Mutating a minibinder against AclJ

The starting design is a 92-residue minibinder that rests against AclJ, a protein from Actinomycetes, through two helices and neighbouring loops. All structures and binding changes here are computed, and none has been confirmed by measurement.

Target sequence: MLDMTDVTDSPTGWVAKHIERYVATDGADGHLFQGHAALLLTTRGRKSGVPRRTPLFYGRAGAAYLLVASNGGSVGHPSWYLNLRAEPSVTVQVLGEVFMATARTAGQDERPELWDIMVKTFGTYATYQRKTEREIPVVVLERG

Starting binder: QSFRERLEDIVADLASRISRFEDDADEEAPVELAARKGDLLVTMRASEENPDEVVVAFRAEGDPKVVKPGPVVRADGINFDFLLVALEEAFR

Structure prediction before any mutation:
């Protein structure tokens, strides 16, 4: 789905401005946020049906994009993860490229390798995992 | 404990207390939260002008000129990874 006219951005002041700059510049301003690569993920709100777009740090494994549903190490999952669990077809923007992807939670056999990639990308994820009993999900975005 | 580690603890504390709110939920957002680690204080409170927004304020005790208005953040849409990085930038 590439029609972005109905998308509701995060209402935070600086996050909304970050998304605005990202979109206006095809990611030239915003793809790196304090040295961390970010993509824009659009999910469909599971109760409202409203498309929501949020910036997320990402990693790569081959052709796949990786996300971590850390929610700051809290006991609960972030809303964007719950949304994609309910509707796995998502829209992703990386730099100037906007595409559809299918989201899935990494299975137990693959998770250790993918988690290591993400901790190397943003070491704080290891700290977050220590602060919660919840196994923090790794999300795999596969184009198409 | 390093500056980065203190921010991580603050973000985790805030995240733990906010995590029950979701964008699509009918749950009431907290009126005000504060987290402190050492000389760092971060407060979050519901906006009186827009109840879907949360005002974040930052300060370091012992530096009176670091009292800054923070970003406006919806409680159910807070991206804690970005918040941590933004707080680190704001205090360094």

On the binder's first helix, R4 and E8 hydrogen-bond to target T124, D9 and A12 meet target K131, and A15 lies against target G72. On the second helix, D81, F82 and V85 face an aromatic patch that includes target F33, F57 and F122. A binder loop runs past target P11 and W14.

The first variant is V73->S, at a loop valine that only grazes target T12 and W14. Checked in silico, it looks like an upgrade, and it becomes the working design. The serine makes no lasting contact, but the binder shifts and its D23 gains a salt bridge to target R46. The benefit may come from that repositioning, since nothing at the serine explains it.

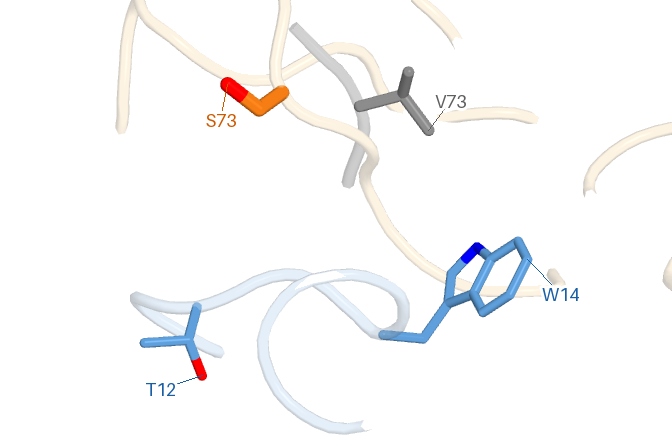
V73->S near target T12 and W14, with the old side chain gray, the new one orange and target residues blue. The close-ups each come from a single predicted structure, whose polar contacts are dashed; the text counts only contacts that most of the models share.

A15->K + F82->R changes the alanine against target G72 and the phenylalanine nestled among target W14, H18, F33, A38, P55 and F57. After these mutations, the binder is predicted to hold on far more loosely than the working design, so they are dropped. No reliable bound arrangement emerges. Burying a charge in that largely nonpolar pocket is probably costly, though the lysine could share the blame.

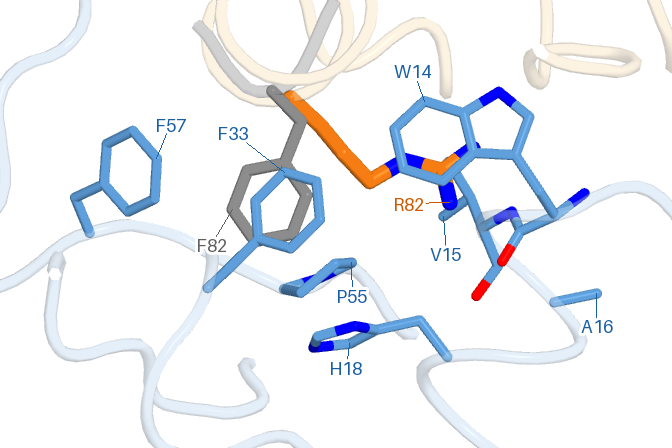
F82->R, with the variant laid onto the earlier pose, among target W14, V15, A16, H18, F33, P55 and F57.

A15->M + V85->P changes the same alanine and a second-helix valine that sits against target F33, Q34, F57 and F122. The thing to know about this pair is that it greatly weakens the predicted interaction, and it is discarded. Again the binder cannot be placed with confidence. Proline lacks the backbone NH that a helix uses for hydrogen bonding, so it may distort this one, while methionine may crowd target G72.

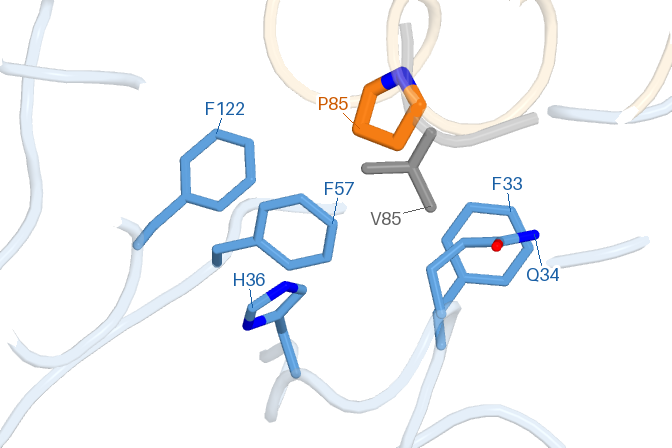
V85->P beside target F33, Q34, H36, F57 and F122.

In E8->N + N50->E, the original glutamate hydrogen-bonds to target T124 and T127, and the loop asparagine to the backbone of target P11. Computationally this looks like a downgrade, and the working design stands. Binder N8 still touches target T127, but those hydrogen bonds are gone and E50 finds no steady partner. Asparagine may be too short at position 8, although either loss could account for the result.

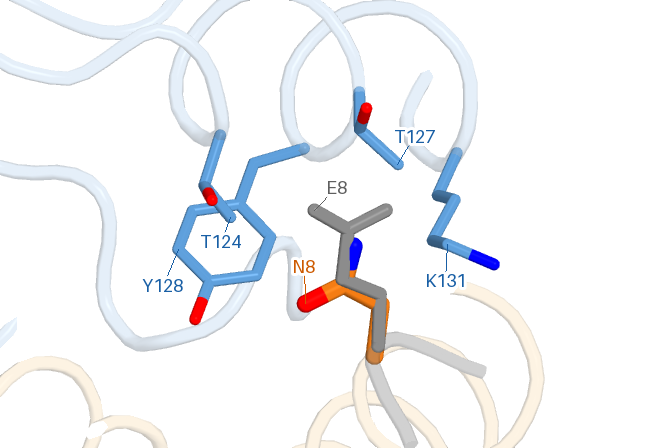
E8->N beside target T124, T127, Y128 and K131.

V66->I alters a loop residue with no consistent target contact. The modelled binder holds on about as tightly as before, so the valine stays. Isoleucine does not engage the target either, which is presumably why the added carbon makes little difference.

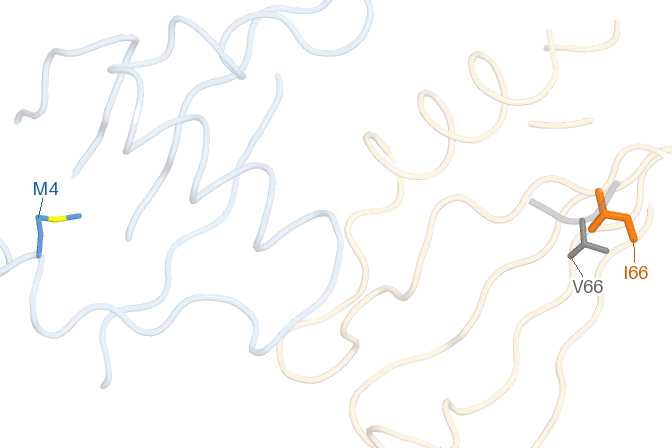
V66->I near target M4.

E22->D shortens a first-helix residue that just brushes target S79. It leaves the predicted interaction essentially alone and is not kept. Binder D22 forms salt bridges with target R46 and K47, while its neighbour D23 trades its own bridge to R46 for a hydrogen bond to target S79. The gains and the loss plausibly cancel, so always check what a new salt bridge displaces.

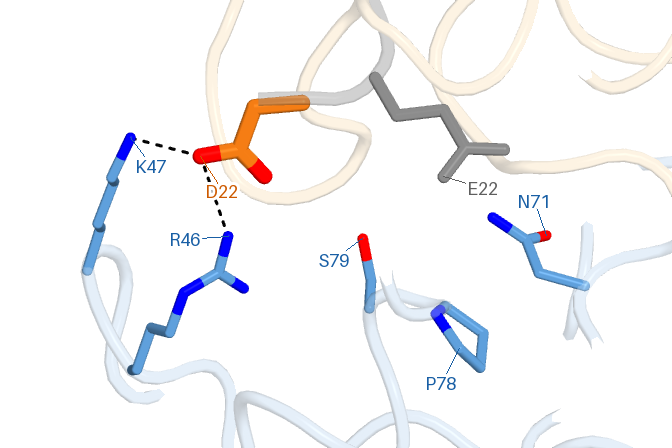
E22->D with target R46, K47, N71, P78 and S79.

P69->F replaces a loop proline resting on target W14. In silico it looks like a wash, and the proline remains. Phenylalanine leans on the same tryptophan, apparently exchanging one nonpolar contact for a comparable one.

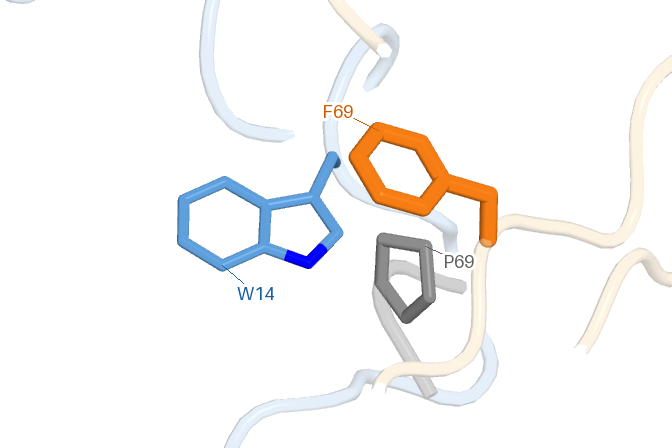
P69->F beside target W14, with the old binder laid onto the new pose.

D76->E + E89->A changes a loop aspartate salt-bridged to target R52 and a second-helix glutamate lying against target Q34. Afterwards the binder is expected to hold on more tightly, and both mutations join V73->S in the working design. Each new residue keeps the same partner, so the contacts do not explain the gain. A more comfortable reach to the arginine or the removal of an unneeded charge might help, but the two cannot be separated.

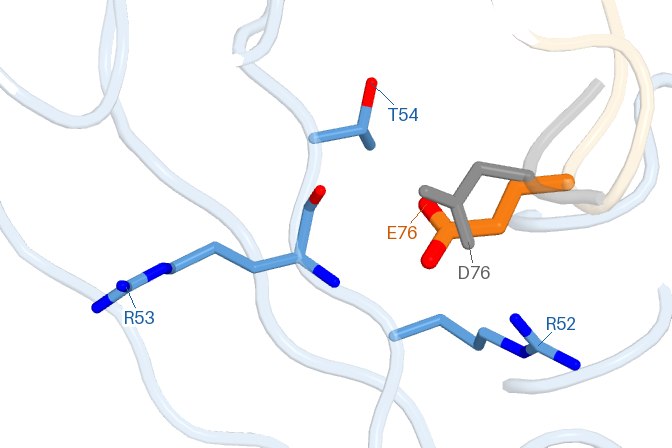
D76->E beside target R52, R53 and T54.

P71->I + E76->F replaces that new glutamate, paired with target R52, and a loop proline that touches target S10 and shares a backbone hydrogen bond with target W14. The pair weakens the computed interaction and is set aside. Binder F76 spreads over target T8, D9, S10, P11 and R52 but cannot form the salt bridge, while I71 only skims target W14 and V15. The extra packing seems not to repay the lost polar bonds.

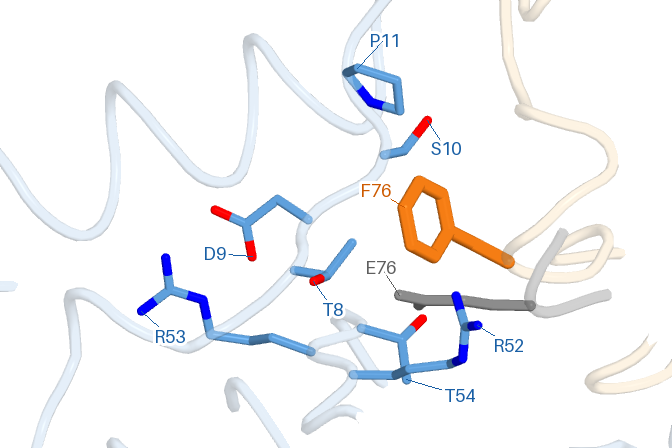
E76->F with target T8, D9, S10, P11, R52, R53 and T54.

A15->R changes only the alanine facing target G72. Checked computationally, it looks like a major downgrade, and the alanine stays. The arginine hydrogen-bonds to target N71 and contacts G72 and S74 in the same loop, but the binder moves. Despite some new packing elsewhere, binder E8 loses its hydrogen bond to target T127, A12 leaves target K131, and G70 loses its backbone bond to target W14. A long side chain probably cannot fit here without displacing the binder, which also agrees with the lysine and methionine variants.

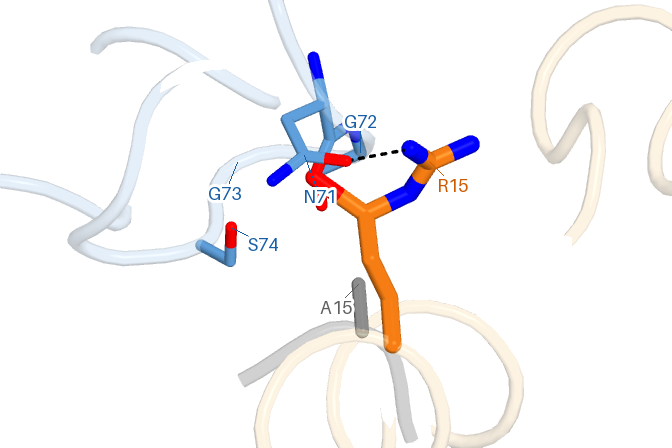
A15->R against target N71, G72, G73 and S74.

V55->F + V72->R involves a strand valine with no regular target contact and a loop valine that leans on target W14. The predicted grip is looser than the working design's, so neither mutation is retained. The binder shifts, with F55 reaching target S10 and R72 left without a stable partner. Losing nonpolar contact with the tryptophan may matter, as may the added bulk in the strand.

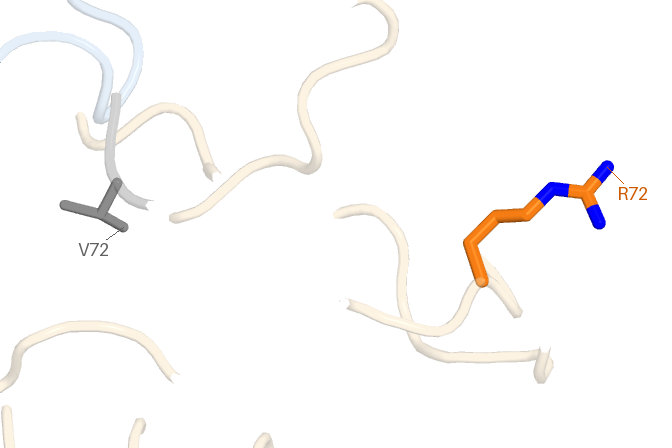
V72->R, with the old binder laid onto the new pose and no target residue near enough to draw.

A12->Y + N79->W puts large aromatics in place of the alanine touching target K131 and the loop asparagine bonded to the backbone of target P55. This sharply weakens the modelled interaction, and the working design is unchanged. Binder Y12 contacts target G73 and K131 and bonds to the lysine's backbone, but W79 makes no lasting contact. The binder moves, gaining contacts around its residues 22 to 24 while losing the bond from E8 to target T127. The missing asparagine anchor, crowding by tyrosine, or both could be responsible.

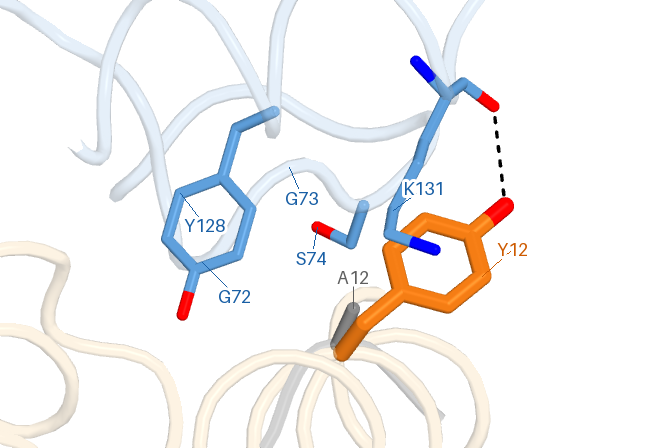
A12->Y among target G72, G73, S74, Y128 and K131.

P71->Q + F80->Y changes the proline by target S10 and W14, along with a second-helix phenylalanine resting on target G72. In silico it looks like a step down, and it is dropped. Binder Q71 now touches target V15, Y80 covers target N71 and G72, and a backbone bond to target W14 passes from binder G70 to P69. Both variants that replace P71 lose its backbone bond to W14, suggesting that proline helps shape this loop, though neither tests it alone.

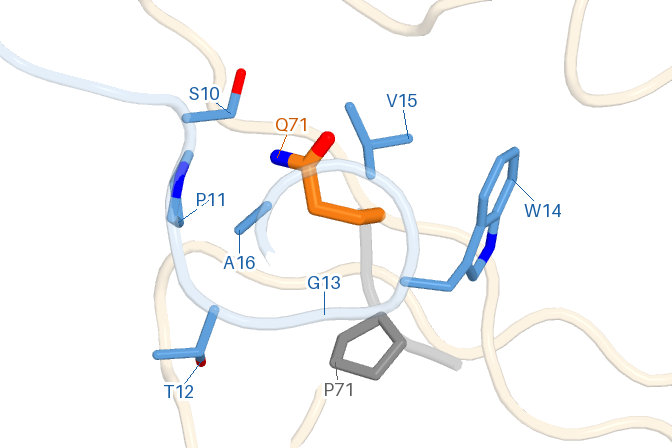
P71->Q alongside target residues S10 through A16.

A12->I + D81->N changes the alanine at target K131 and an aspartate that sits against target F57, F122 and Y125, hydrogen-bonding to S70 and Y125. After these mutations the binder is predicted to hold on more tightly, and both enter the working design. Binder I12 reaches target Y128 as well as K131, and N81 bonds to target Y125 and Y128. As the pose adjusts, binder P69 takes over from G70 and V72 at target W14, and E76 stops packing against target R52. Isoleucine may fill a gap, and a neutral amide may suit aromatic surroundings better than a charge, but the credit belongs to the pair.

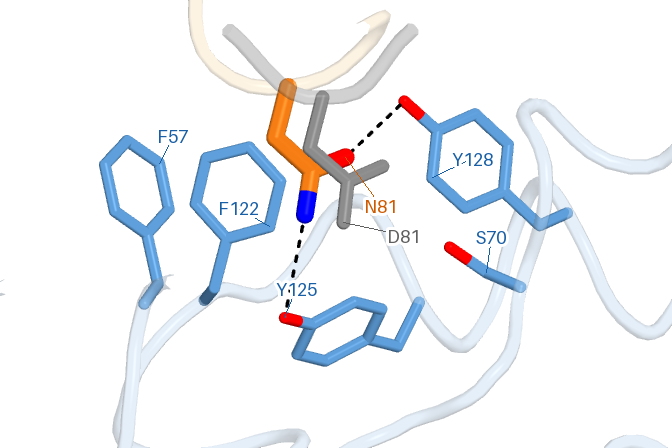
D81->N among target F57, S70, F122, Y125 and Y128.

R4->S + F82->Y replaces the arginine bonded to target T124 and adds a hydroxyl to the ring enclosed by target H18, F33, A38, P55 and F57. The thing to know is that the predicted interaction becomes much weaker, so neither is kept. Binder S4 loses touch with the target, while Y82 bonds to target H18 and touches W14 and V15 but leaves A38. The pocket may accommodate a hydroxyl poorly, though the lost arginine bond clouds that reading.

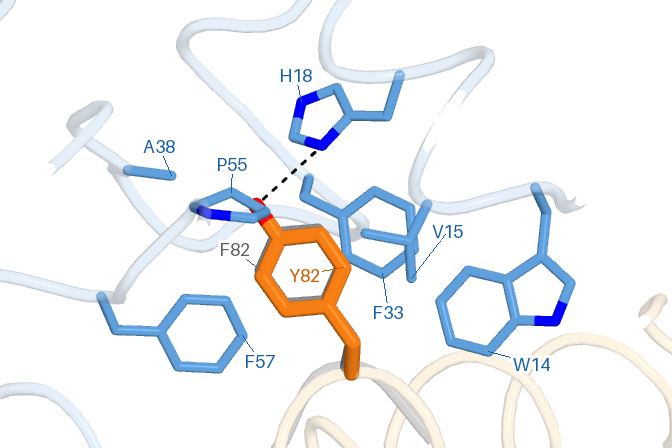
F82->Y among target W14, V15, H18, F33, A38, P55 and F57.

E8->Q + I12->E alters the glutamate bonded to target T124 and T127 and the isoleucine against target Y128 and K131. By computation this is a large downgrade, and it is discarded. Binder E12 gains a salt bridge to target K131 but leaves Y128, and Q8 keeps only glancing contacts. The binder also shifts, taking its A15 off target G72. The new charge pair seems a poor trade for the lost packing and hydrogen bonds.

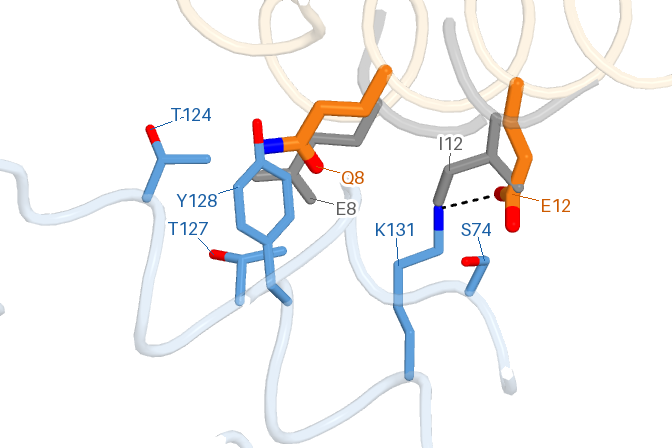
E8->Q + I12->E near target S74, T124, T127, Y128 and K131, with the old binder laid onto the new pose.

N81->E + F82->Y changes the asparagine bonded to target Y125 and Y128 and the adjacent phenylalanine in the pocket around target F33 and F57. The modelled binder holds on far more loosely, and the working design stands. Binder E81 bonds to target S70 instead of the tyrosines, Y82 again bonds to target H18 and leaves A38, and P69 loses its backbone-to-backbone bond with target W14. Tyrosine at 82 is common to two large predicted losses, which makes it suspect, but the longer, charged residue at 81 could also contribute.

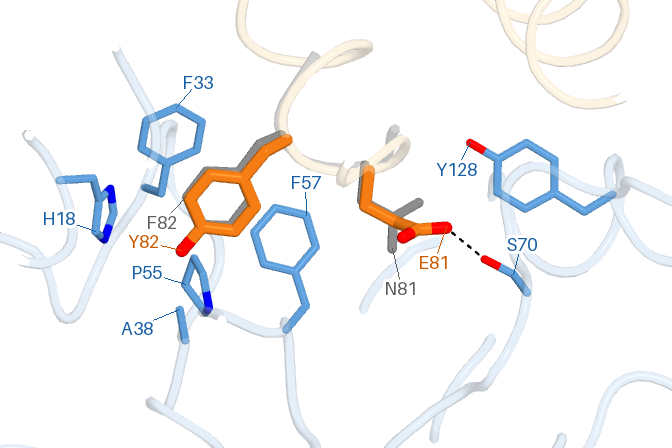
N81->E + F82->Y with target H18, F33, A38, P55, F57, S70 and Y128.

The best design overall carries A12->I + V73->S + D76->E + D81->N + E89->A. It is predicted to bind far better than the starting design, and its interface is modelled with confidence.

Final binder: QSFRERLEDIVIDLASRISRFEDDADEEAPVELAARKGDLLVTMRASEENPDEVVVAFRAEGDPKVVKPGPVSRAEGINFNFLLVALEAAFR

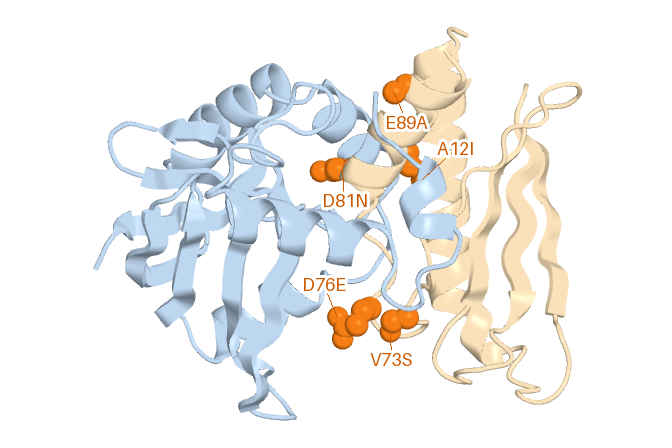
The whole final complex, with the target pale blue, the binder pale orange and side chains that differ from the start as orange spheres.

For this target, the predictions favor a second helix with nonpolar F82 and V85 in the aromatic patch around target F33 and F57. Beside them, they favor N79 bonded to the target backbone and a neutral N81 bonded to target Y125 and Y128. On the first helix, the preferred arrangement has R4 and E8 bonding to the target's threonines, D9 paired with target K131, a medium-sized nonpolar residue at 12 and a small one at 15. Target W14 is covered by binder P69, L83 and A86, and the favored loop has proline at 71, serine at 73 and an acidic residue at 76.

The predictions argue against long side chains at binder position 15, a charge or hydroxyl at 82, proline at 85 and amides at 8. Apart from position 15, those warnings rest entirely on paired mutations, so treat them as provisional. More generally, they favor judging a mutation by the whole interface, because an attractive new contact often comes with the loss of existing ones.